User: What is the target, and what are we starting from? These are the sequences.
Target, an excisionase-family DNA-binding domain protein from Desulfuromonas thiophila: MTHDRTTTTDPRTTAASLPPATIEPYVTAGDVAAFLGLPENSIYKLALRRQLPSYKLGKSRRFRLSEVAAVMAAGRVEGGADA
Starting binder, a nanobody: QVQLVESGGGLVQAGGSLRLSCAVSGRTSSILLTGWFRQAPGKEREFVAGILWSSRTTYVADSAKGRFTISRDNAKNSVYLQMDSLKPEDTALYYCAAMVLRGGYFSEPGSATSYWGQGTQVTVSS

Structure prediction before any mutation:
């Protein structure tokens, strides 16, 4: 892991990019991957496919644990548009 | 640091029940989420159930919904997986895992660490 500490948290945020309730700390893709026993790239792929909600904070992409757990419990979400 | 020790696995006939326990020790005040995963031979590890530490909201995988229940003992730092109506396809090595907050609230990305137990074998005979 590189030590790119561009920790600037100046995203172009709108109200739509923030969750309605923040009851727990947001975590990184690496944190999620370690917990799930998956490669980190798998977490980014889920986010890109919009199968796992994510939130941008500067250059960092964050995840809520409640949403991670819900997605995992539901198994593979069909994406709705497959039909 | 956090340590996780699973117990309660064993051999059971289909339709039977088992209760797995995960004893969590060490720096437990920073736990965010605990859960159970399983891995059968030749298959990828899969999520079974999870519980958010503070809110106690639970999540159970669709394959186990209605059959498995995750709970937490407030007096102990223990997490339980009650498994009912067991099927041969539930046969697997079951792992307890915890995500733990590292350092202060304003820590940089990667501020959490996950810990895993060594697993407990569940075998369901038909």
């Amino acid at each position: 892991m590189t030590h790119d500490r561009t920790t600037t948290t100046d995203p172009r945020t709108t109200a739509a990019s923030l969750p309605p309730a923040t009851i727990e700390p947001y975590v990184t893709a690496g944190d999620v991957a370690a917990f799930l026993g998956l490669p980190e790239n798998s977490i980014y792929k889920l986010a890109l496919r919009r199968q796992l909600p994510s939130y941008k904070l500067g250059k960092s992409r964050r995840f809520r644990l409640s949403e991670v757990a819900a997605v995992m419990a539901a198994g593979r979400v069909e994406g709705g548009a497959d039909a | 640091q956090v340590q996780l020790v699973e117990s309660g696995g064993g051999l059971v006939q289909a339709g039977g029940s088992l209760r797995l326990s995960c004893a969590v020790s060490g720096r437990t005040s920073s736990i965010l989420l605990t859960g159970w995963f399983r891995q059968a031979p030749g298959k990828e590890r899969e999520f079974v159930a999870g519980i958010l530490w503070s809110s106690r909201t639970t999540y159970v995988a669709d394959s186990a919904k209605g059959r498995f229940t995750i709970s937490r003992d407030n007096a102990k730092n223990s997490v339980y997986l009650q498994m009912d109506s067991l099927k041969p396809e539930d046969t697997a090595l079951y792992y307890c895992a915890a995500m733990v907050l590292r350092g202060g609230y304003f820590s940089e990305p990667g501020s959490a660490t996950s810990y895993w137990g060594q697993g407990t074998q569940v075998t369901v005979s038909s």

Expert: The target may be one domain of a longer protein. Every structure and every effect on binding discussed here is computed, not measured, so whether any of these designs really binds is unknown. Binder residues are numbered sequentially along the chain shown.

User: Where does the nanobody sit on it?

Expert: Mostly on a nonpolar patch of the target built around F35 and L65, with L36, P25 and V27 close by and D31 adding a negative charge. In the starting model, the binder's L33 in CDR1, M99 and A97 in CDR3, and framework residues F37 and W116 all touch the target's F35. The binder's L52 in CDR2 covers the target's L65 and S66. Further along, the binder's F47 and Y59 rest on a helix containing S66, A69, A70, M72 and A73, while the backbone of the binder's D62 hydrogen-bonds with that of the target's A73.

User: Trial 1 is G35→A, in CDR1. What does one methyl group do?

Expert: Predicted affinity is higher, so A35 is carried forward. The glycine has no steady contact with the target, whereas the alanine rests against the target's F35. A small nonpolar group beside an aromatic ring is a plausible reason for the gain.

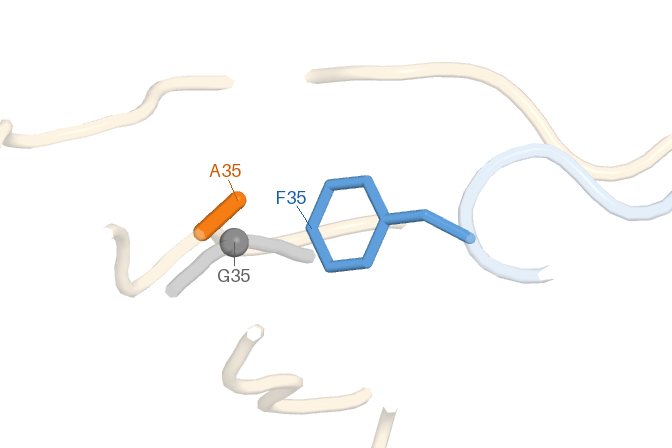
Close-up of G35→A, with the old side chain in gray, the new one in orange and the target's F35 in blue. Throughout, dashed lines are the polar contacts of just the one model drawn; the text follows the consensus of the predictions, so the two can differ.

User: Trial 2 is G110→N, in CDR3. Does a polar side chain help there?

Expert: It makes little difference: predicted affinity is about the same, and the best design so far keeps G110. The glycine only grazes the target's Y26, V27, T28 and D31, and the asparagine only grazes T28 and D31. Elsewhere, the binder's Y105 picks up a contact with the target's P25. Position 110 is probably too loosely engaged for its side chain to matter much.

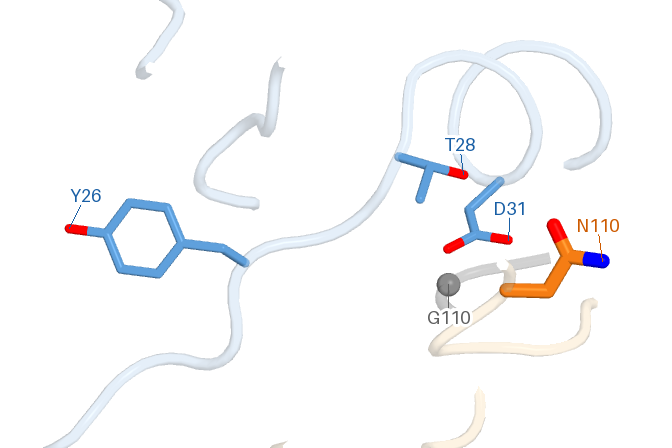
Close-up of G110→N, with the target's Y26, T28 and D31.

User: In trial 3, L33→I swaps one nonpolar residue for another of the same size in CDR1. Does the shape matter?

Expert: It seems to. Predicted affinity is higher, and I33 joins A35 in the best design so far. Leucine touches only the target's F35 here, while isoleucine touches both F35 and L65. That second nonpolar contact may account for the improvement.

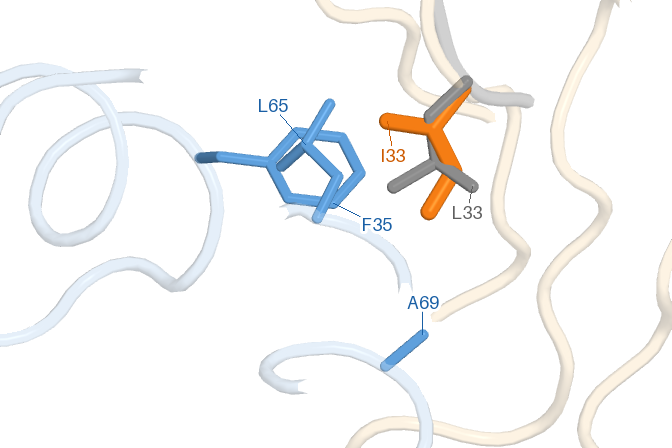
Close-up of L33→I, with the target's F35, L65 and A69.

User: Trial 4 is M99→L, in CDR3, where the methionine touches D31, F35 and L65 on the target. What happens?

Expert: Predicted affinity is far lower, so M99 stays. The leucine still meets F35 and L65 but loses D31, and the whole modelled pose shifts. Since both side chains are nonpolar and two of the three contacts survive, the shift may matter more than the substitution's own chemistry.

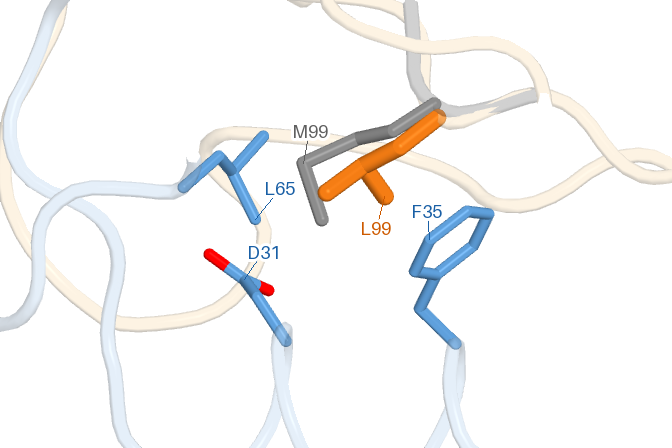
Close-up of M99→L, the old binder laid onto the new pose, with the target's D31, F35 and L65.

User: Trial 5 is L52→H, in CDR2. Can histidine take over from leucine against the target's L65 and S66?

Expert: Not according to the prediction: affinity comes out far lower, and L52 is retained. The leucine covers L65 and S66, but the model can't place the histidine's surroundings with any confidence, so its new contacts can't be read. Histidine is more polar than leucine, which probably suits a spot beside L65 poorly.

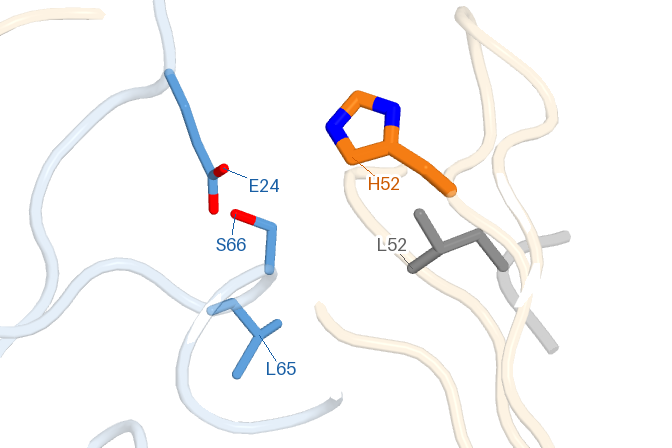
Close-up of L52→H, with the target's E24, L65 and S66.

User: Trial 6 is T34→V, next to two CDR1 positions already changed. Does trading a hydroxyl for a methyl register?

Expert: Predicted affinity is about the same, and T34 stays. Neither threonine nor valine keeps a steady contact with the target. With no direct role at the interface, the side chain's polarity likely has little to act on.

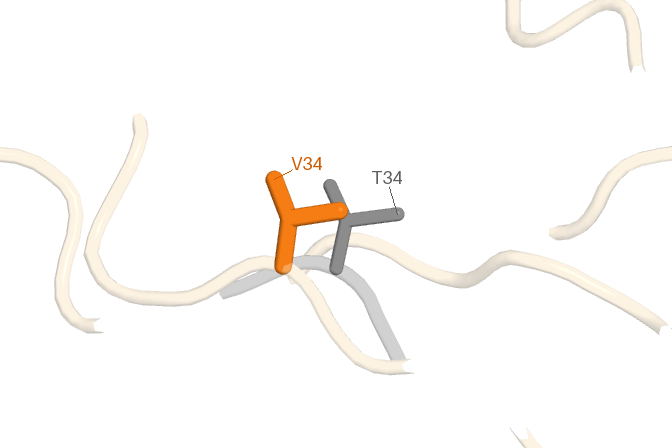
Close-up of T34→V, where no target residue is close enough to be drawn.

User: For trial 7, the substitution is Y105→L in CDR3. What becomes of the tyrosine's contact?

Expert: It goes, yet predicted affinity is about the same. The best design so far keeps Y105. The tyrosine leans on the target's I23, and the leucine, smaller and without an aromatic ring, finds no steady partner. That contact is probably worth little to the predicted binding.

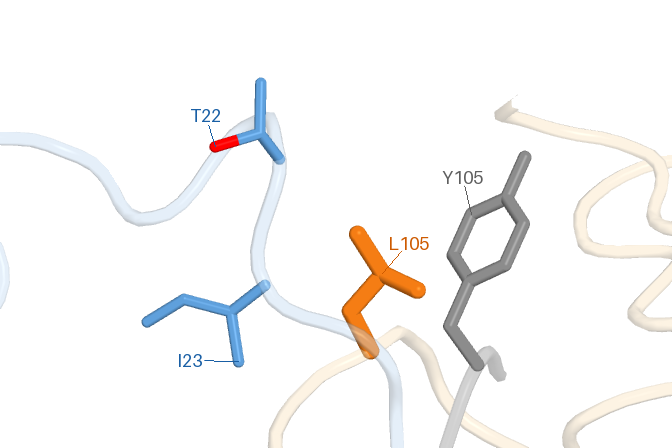
Close-up of Y105→L, with the target's T22 and I23.

User: Trial 8 makes three CDR3 substitutions together: F106→M/P109→S/S114→R. How do they do as a set?

Expert: Predicted affinity is lower, and none of the three is kept. F106 gives up its contact with the target's Y26 when it becomes methionine, and P109's light touch on R62 disappears with serine. S114 sits against F35; the arginine instead lies on A34, and its side chain hydrogen-bonds to A34's backbone. Elsewhere, the backbone of the binder's A112 gains a hydrogen bond to D31, but A97 loses F35. The lost nonpolar contacts may outweigh the new hydrogen bonds, though the trial can't say which substitution is responsible.

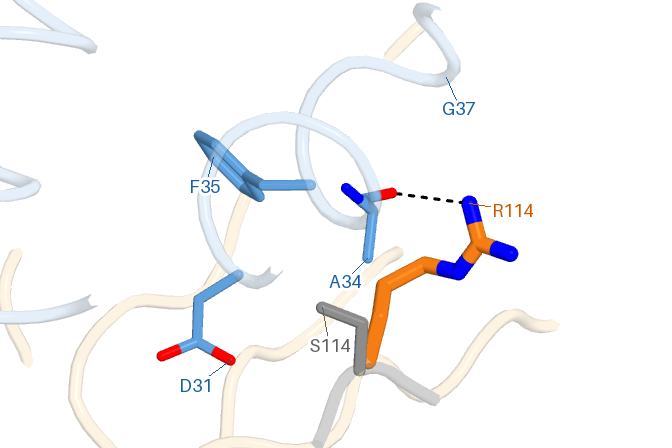
Close-up of S114→R, with the target's D31, A34, F35 and G37.

User: Trial 9 is S54→E, which puts a negative charge in CDR2. Does the target notice?

Expert: Hardly. Predicted affinity is about the same, so S54 remains. Neither serine nor glutamate makes a steady contact, although the modelled pose does shift. The new charge is probably too far from the target to count for much.

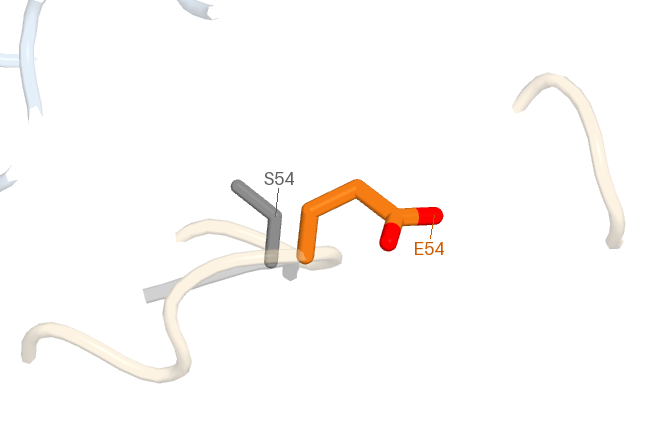
Close-up of S54→E, where no target residue is close enough to be drawn.

User: Trial 10 returns to position 52 with L52→W. Would a large aromatic side chain cover L65 and S66 better?

Expert: Predicted affinity is far lower, and again L52 stays. Leucine's contacts with the target's L65 and S66 are clear in the model, but with tryptophan the arrangement is too uncertain to interpret. Tryptophan is nonpolar enough for the neighborhood, so its much greater bulk is the likelier problem.

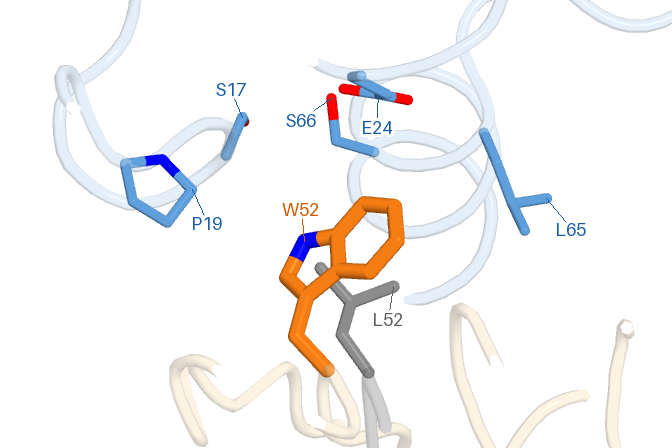
Close-up of L52→W, with the target's S17, P19, E24, L65 and S66.

User: Trial 11 is L32→K, in CDR1. The leucine touches P25 and L65, so what does a positive charge do there?

Expert: Surprisingly little: predicted affinity is about the same, and L32 is retained. Lysine keeps the contact with the target's P25 and loses the one with L65. Its long hydrocarbon chain may stand in for part of the leucine.

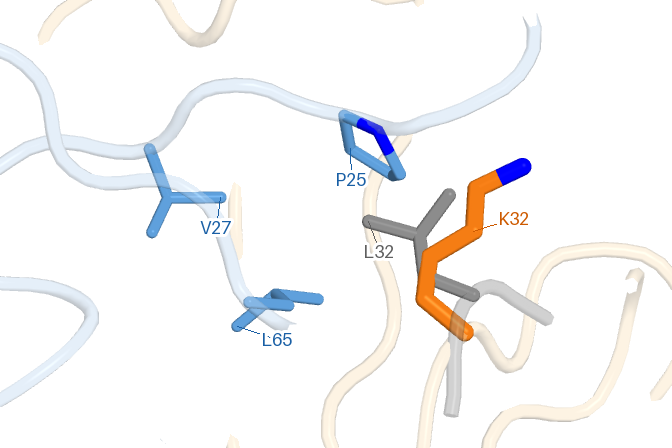
Close-up of L32→K, with the target's P25, V27 and L65.

User: In trial 12, S107→V changes a CDR3 residue with several hydrogen bonds. What are they, and does valine keep them?

Expert: Predicted affinity is about the same even though the valine keeps none of them; S107 stays in the best design so far. The serine's backbone hydrogen-bonds with the backbone of the target's Y26 and also to R62, its side chain hydrogen-bonds to D31, and it rests on V27. Valine merely grazes Y26. The contacts don't explain why losing so much costs so little.

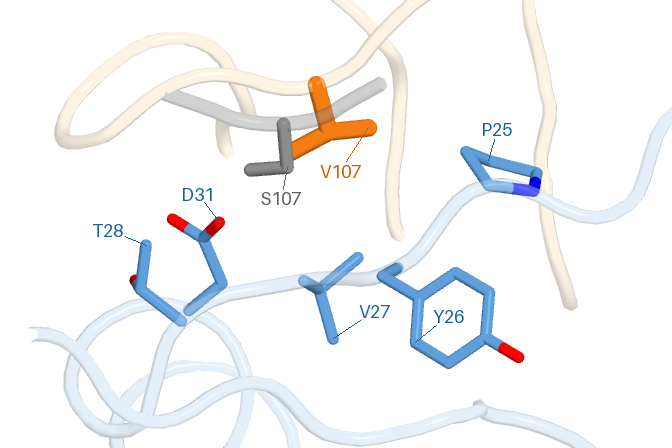
Close-up of S107→V, with the target's P25, Y26, V27, T28 and D31.

User: Trial 13 is L32→I, a milder change at position 32 than lysine. Does it behave the same way?

Expert: No, predicted affinity is lower, and L32 is kept. Isoleucine touches the same two target residues as leucine, P25 and L65, and the binder's L101 even gains a contact with P25. Nothing in those contacts accounts for the drop.

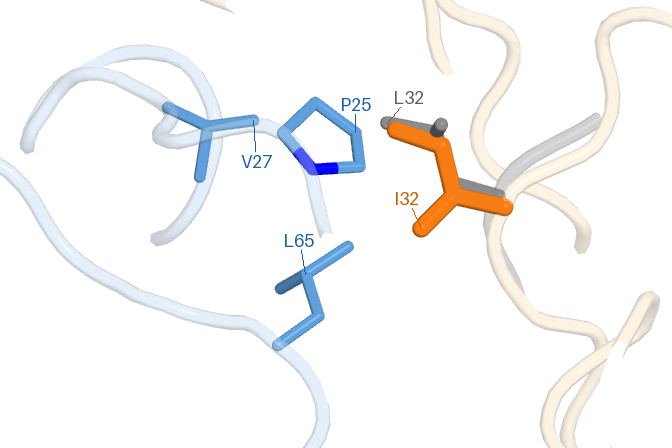
Close-up of L32→I, with the target's P25, V27 and L65.

User: Trial 14 is L52→D. What does a short, negatively charged side chain do in that CDR2 position?

Expert: Predicted affinity is far lower, so the leucine remains. Its contacts with the target's L65 and S66 vanish, aspartate makes no steady contact in their place, and the pose shifts. A charged group is likely a poor partner for nonpolar L65.

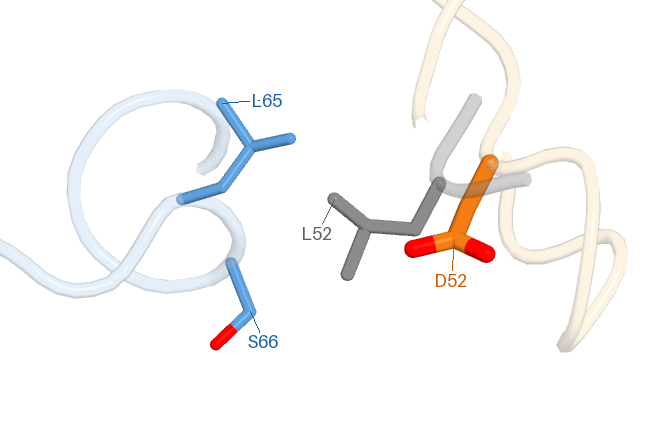
Close-up of L52→D, with the target's L65 and S66.

User: Trial 15 combines I33→F/L52→I/P109→V, all nonpolar replacements. How does the set fare?

Expert: Predicted affinity is far lower, and all three are dropped. Before the change, I33 touches the target's F35 and L65, L52 touches L65 and S66, and P109 grazes R62. Afterward, the model is too unsure of the pose at any of the three positions to say what they touch. Staying nonpolar is evidently not enough here, but the set doesn't show which substitution does the harm.

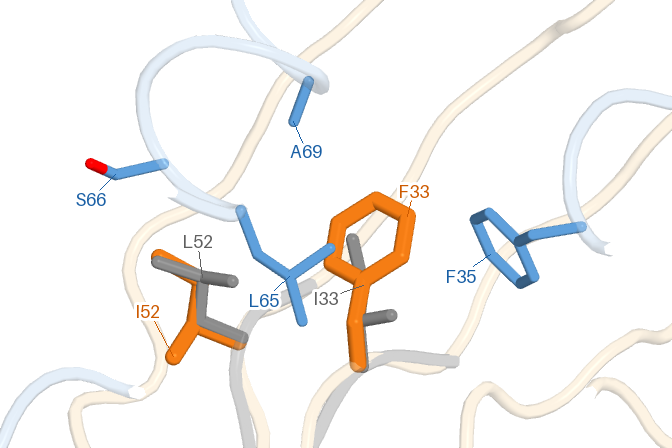
Close-up of L52→I and I33→F, the variant laid onto the earlier design's pose, with the target's F35, L65, S66 and A69.

User: Trial 16 is A35→G/M99→L/S114→A. It restores the original glycine, retries leucine at 99 and trims a CDR3 serine. What comes of it?

Expert: Predicted affinity is higher, and all three are carried forward, so the best design so far now has G35, I33, L99 and A114. G35 only grazes the target's F35, where A35 rested on it. L99 keeps all of methionine's contacts, D31, F35 and L65, unlike in trial 4. A114 moves from F35 to A34, and L32 loses P25. Leucine at 99 may depend on its neighbors, but the gain belongs to the set, not to any one member.

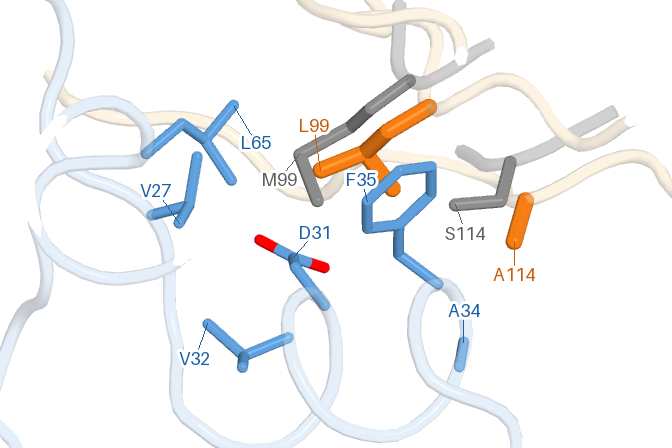
Close-up of M99→L and S114→A, with the target's V27, D31, V32, A34, F35 and L65.

User: Trial 17 is L99→S. What if that new leucine becomes small and polar?

Expert: Predicted affinity is far lower, and L99 stays. The leucine reaches the target's D31, F35 and L65; with serine, the model no longer gives a dependable pose. Serine is probably too small and too polar to replace leucine between F35 and L65.

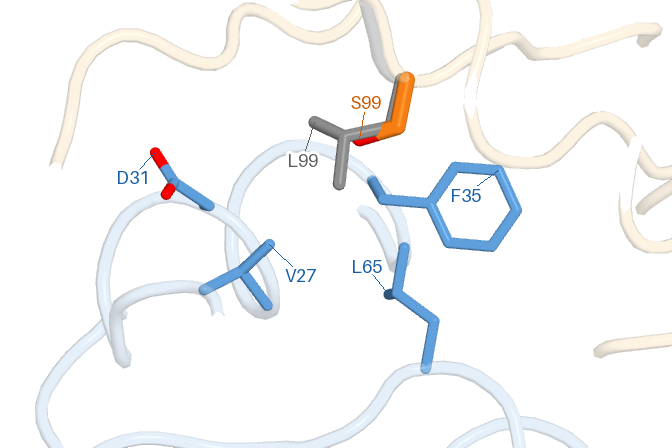
Close-up of L99→S, the variant laid onto the earlier design's pose, with the target's V27, D31, F35 and L65.

User: Trial 18 is L52→F, an aromatic side chain smaller than tryptophan. Does it fit beside L65 and S66?

Expert: It touches both, but predicted affinity is still far lower, so L52 is kept. The losses are nearby: the binder's I33 no longer touches the target's L65, and W116 no longer touches F35. Phenylalanine's extra bulk may be disturbing those neighbors.

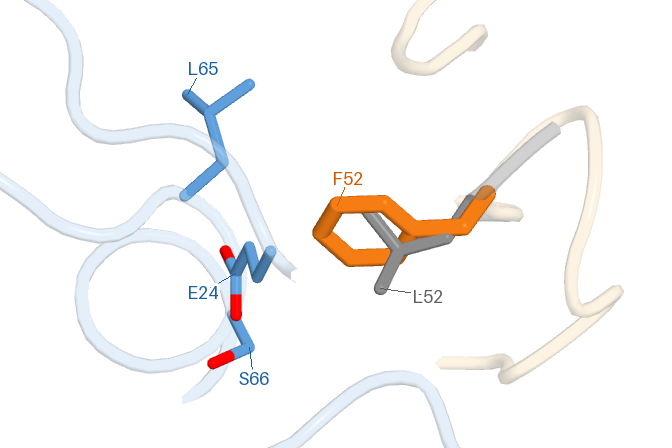
Close-up of L52→F, the old binder laid onto the new pose, with the target's E24, L65 and S66.

User: Which design is the best overall, then?

Expert: The one from trial 16. It differs from the start by L33→I/M99→L/S114→A, and its predicted affinity is far higher than the starting design's. Its modelled interface is only moderately certain.
Best design: QVQLVESGGGLVQAGGSLRLSCAVSGRTSSILITGWFRQAPGKEREFVAGILWSSRTTYVADSAKGRFTISRDNAKNSVYLQMDSLKPEDTALYYCAALVLRGGYFSEPGSATAYWGQGTQVTVSS

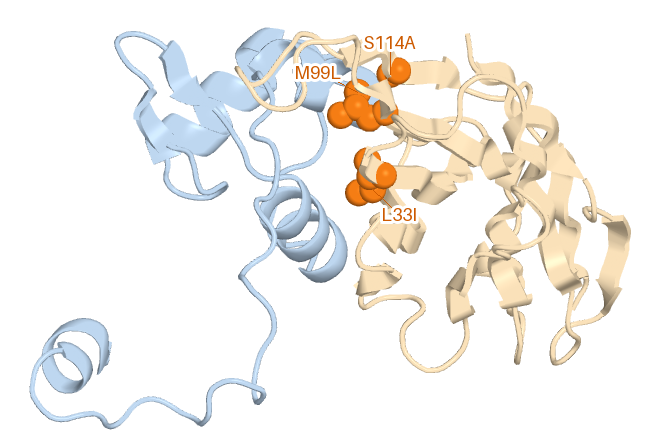
The whole final complex, with the target in pale blue, the binder in pale orange, and the side chains that differ from the start as orange spheres.

User: What does this target want from a binder?

Expert: The predictions favor a closely fitted nonpolar surface over the target's F35 and L65. Position 52 is the strictest: leucine is favored, and histidine, aspartate, tryptophan and phenylalanine each bring a large predicted loss. Isoleucine there also appears in a losing set, though that set doesn't isolate it. Polarity, charge and extra bulk are all best avoided at this spot.

At 33, isoleucine is favored over leucine because it alone gives a predicted gain, touching both F35 and L65. At 99, a nonpolar side chain that reaches D31, F35 and L65 is favored, and serine is not. Leucine at 99 fails alone in one background and succeeds alongside A35→G/S114→A in another, so its value seems to depend on context.

Other lessons are softer. Alanine at 114 belongs to a winning set and arginine to a losing one, which hints at something small without proving it. Alanine at 35 helps alone early on, yet glycine returns within a better set. At 32, lysine is tolerated while isoleucine lowers predicted affinity, so contacts are a poor guide there. Single substitutions at 34, 54, 105, 107 and 110 change little, which makes those positions less promising for large gains.

The rest of the modelled interface is never tested by substitution: F37, A97 and W116 against F35, F47 and Y59 along the helix, and D62's backbone hydrogen bond with A73. Keeping those residues is the cautious choice. Above all, the predictions favor judging a side chain by how it fits with its neighbors, since L52→F keeps its own contacts and still loses badly.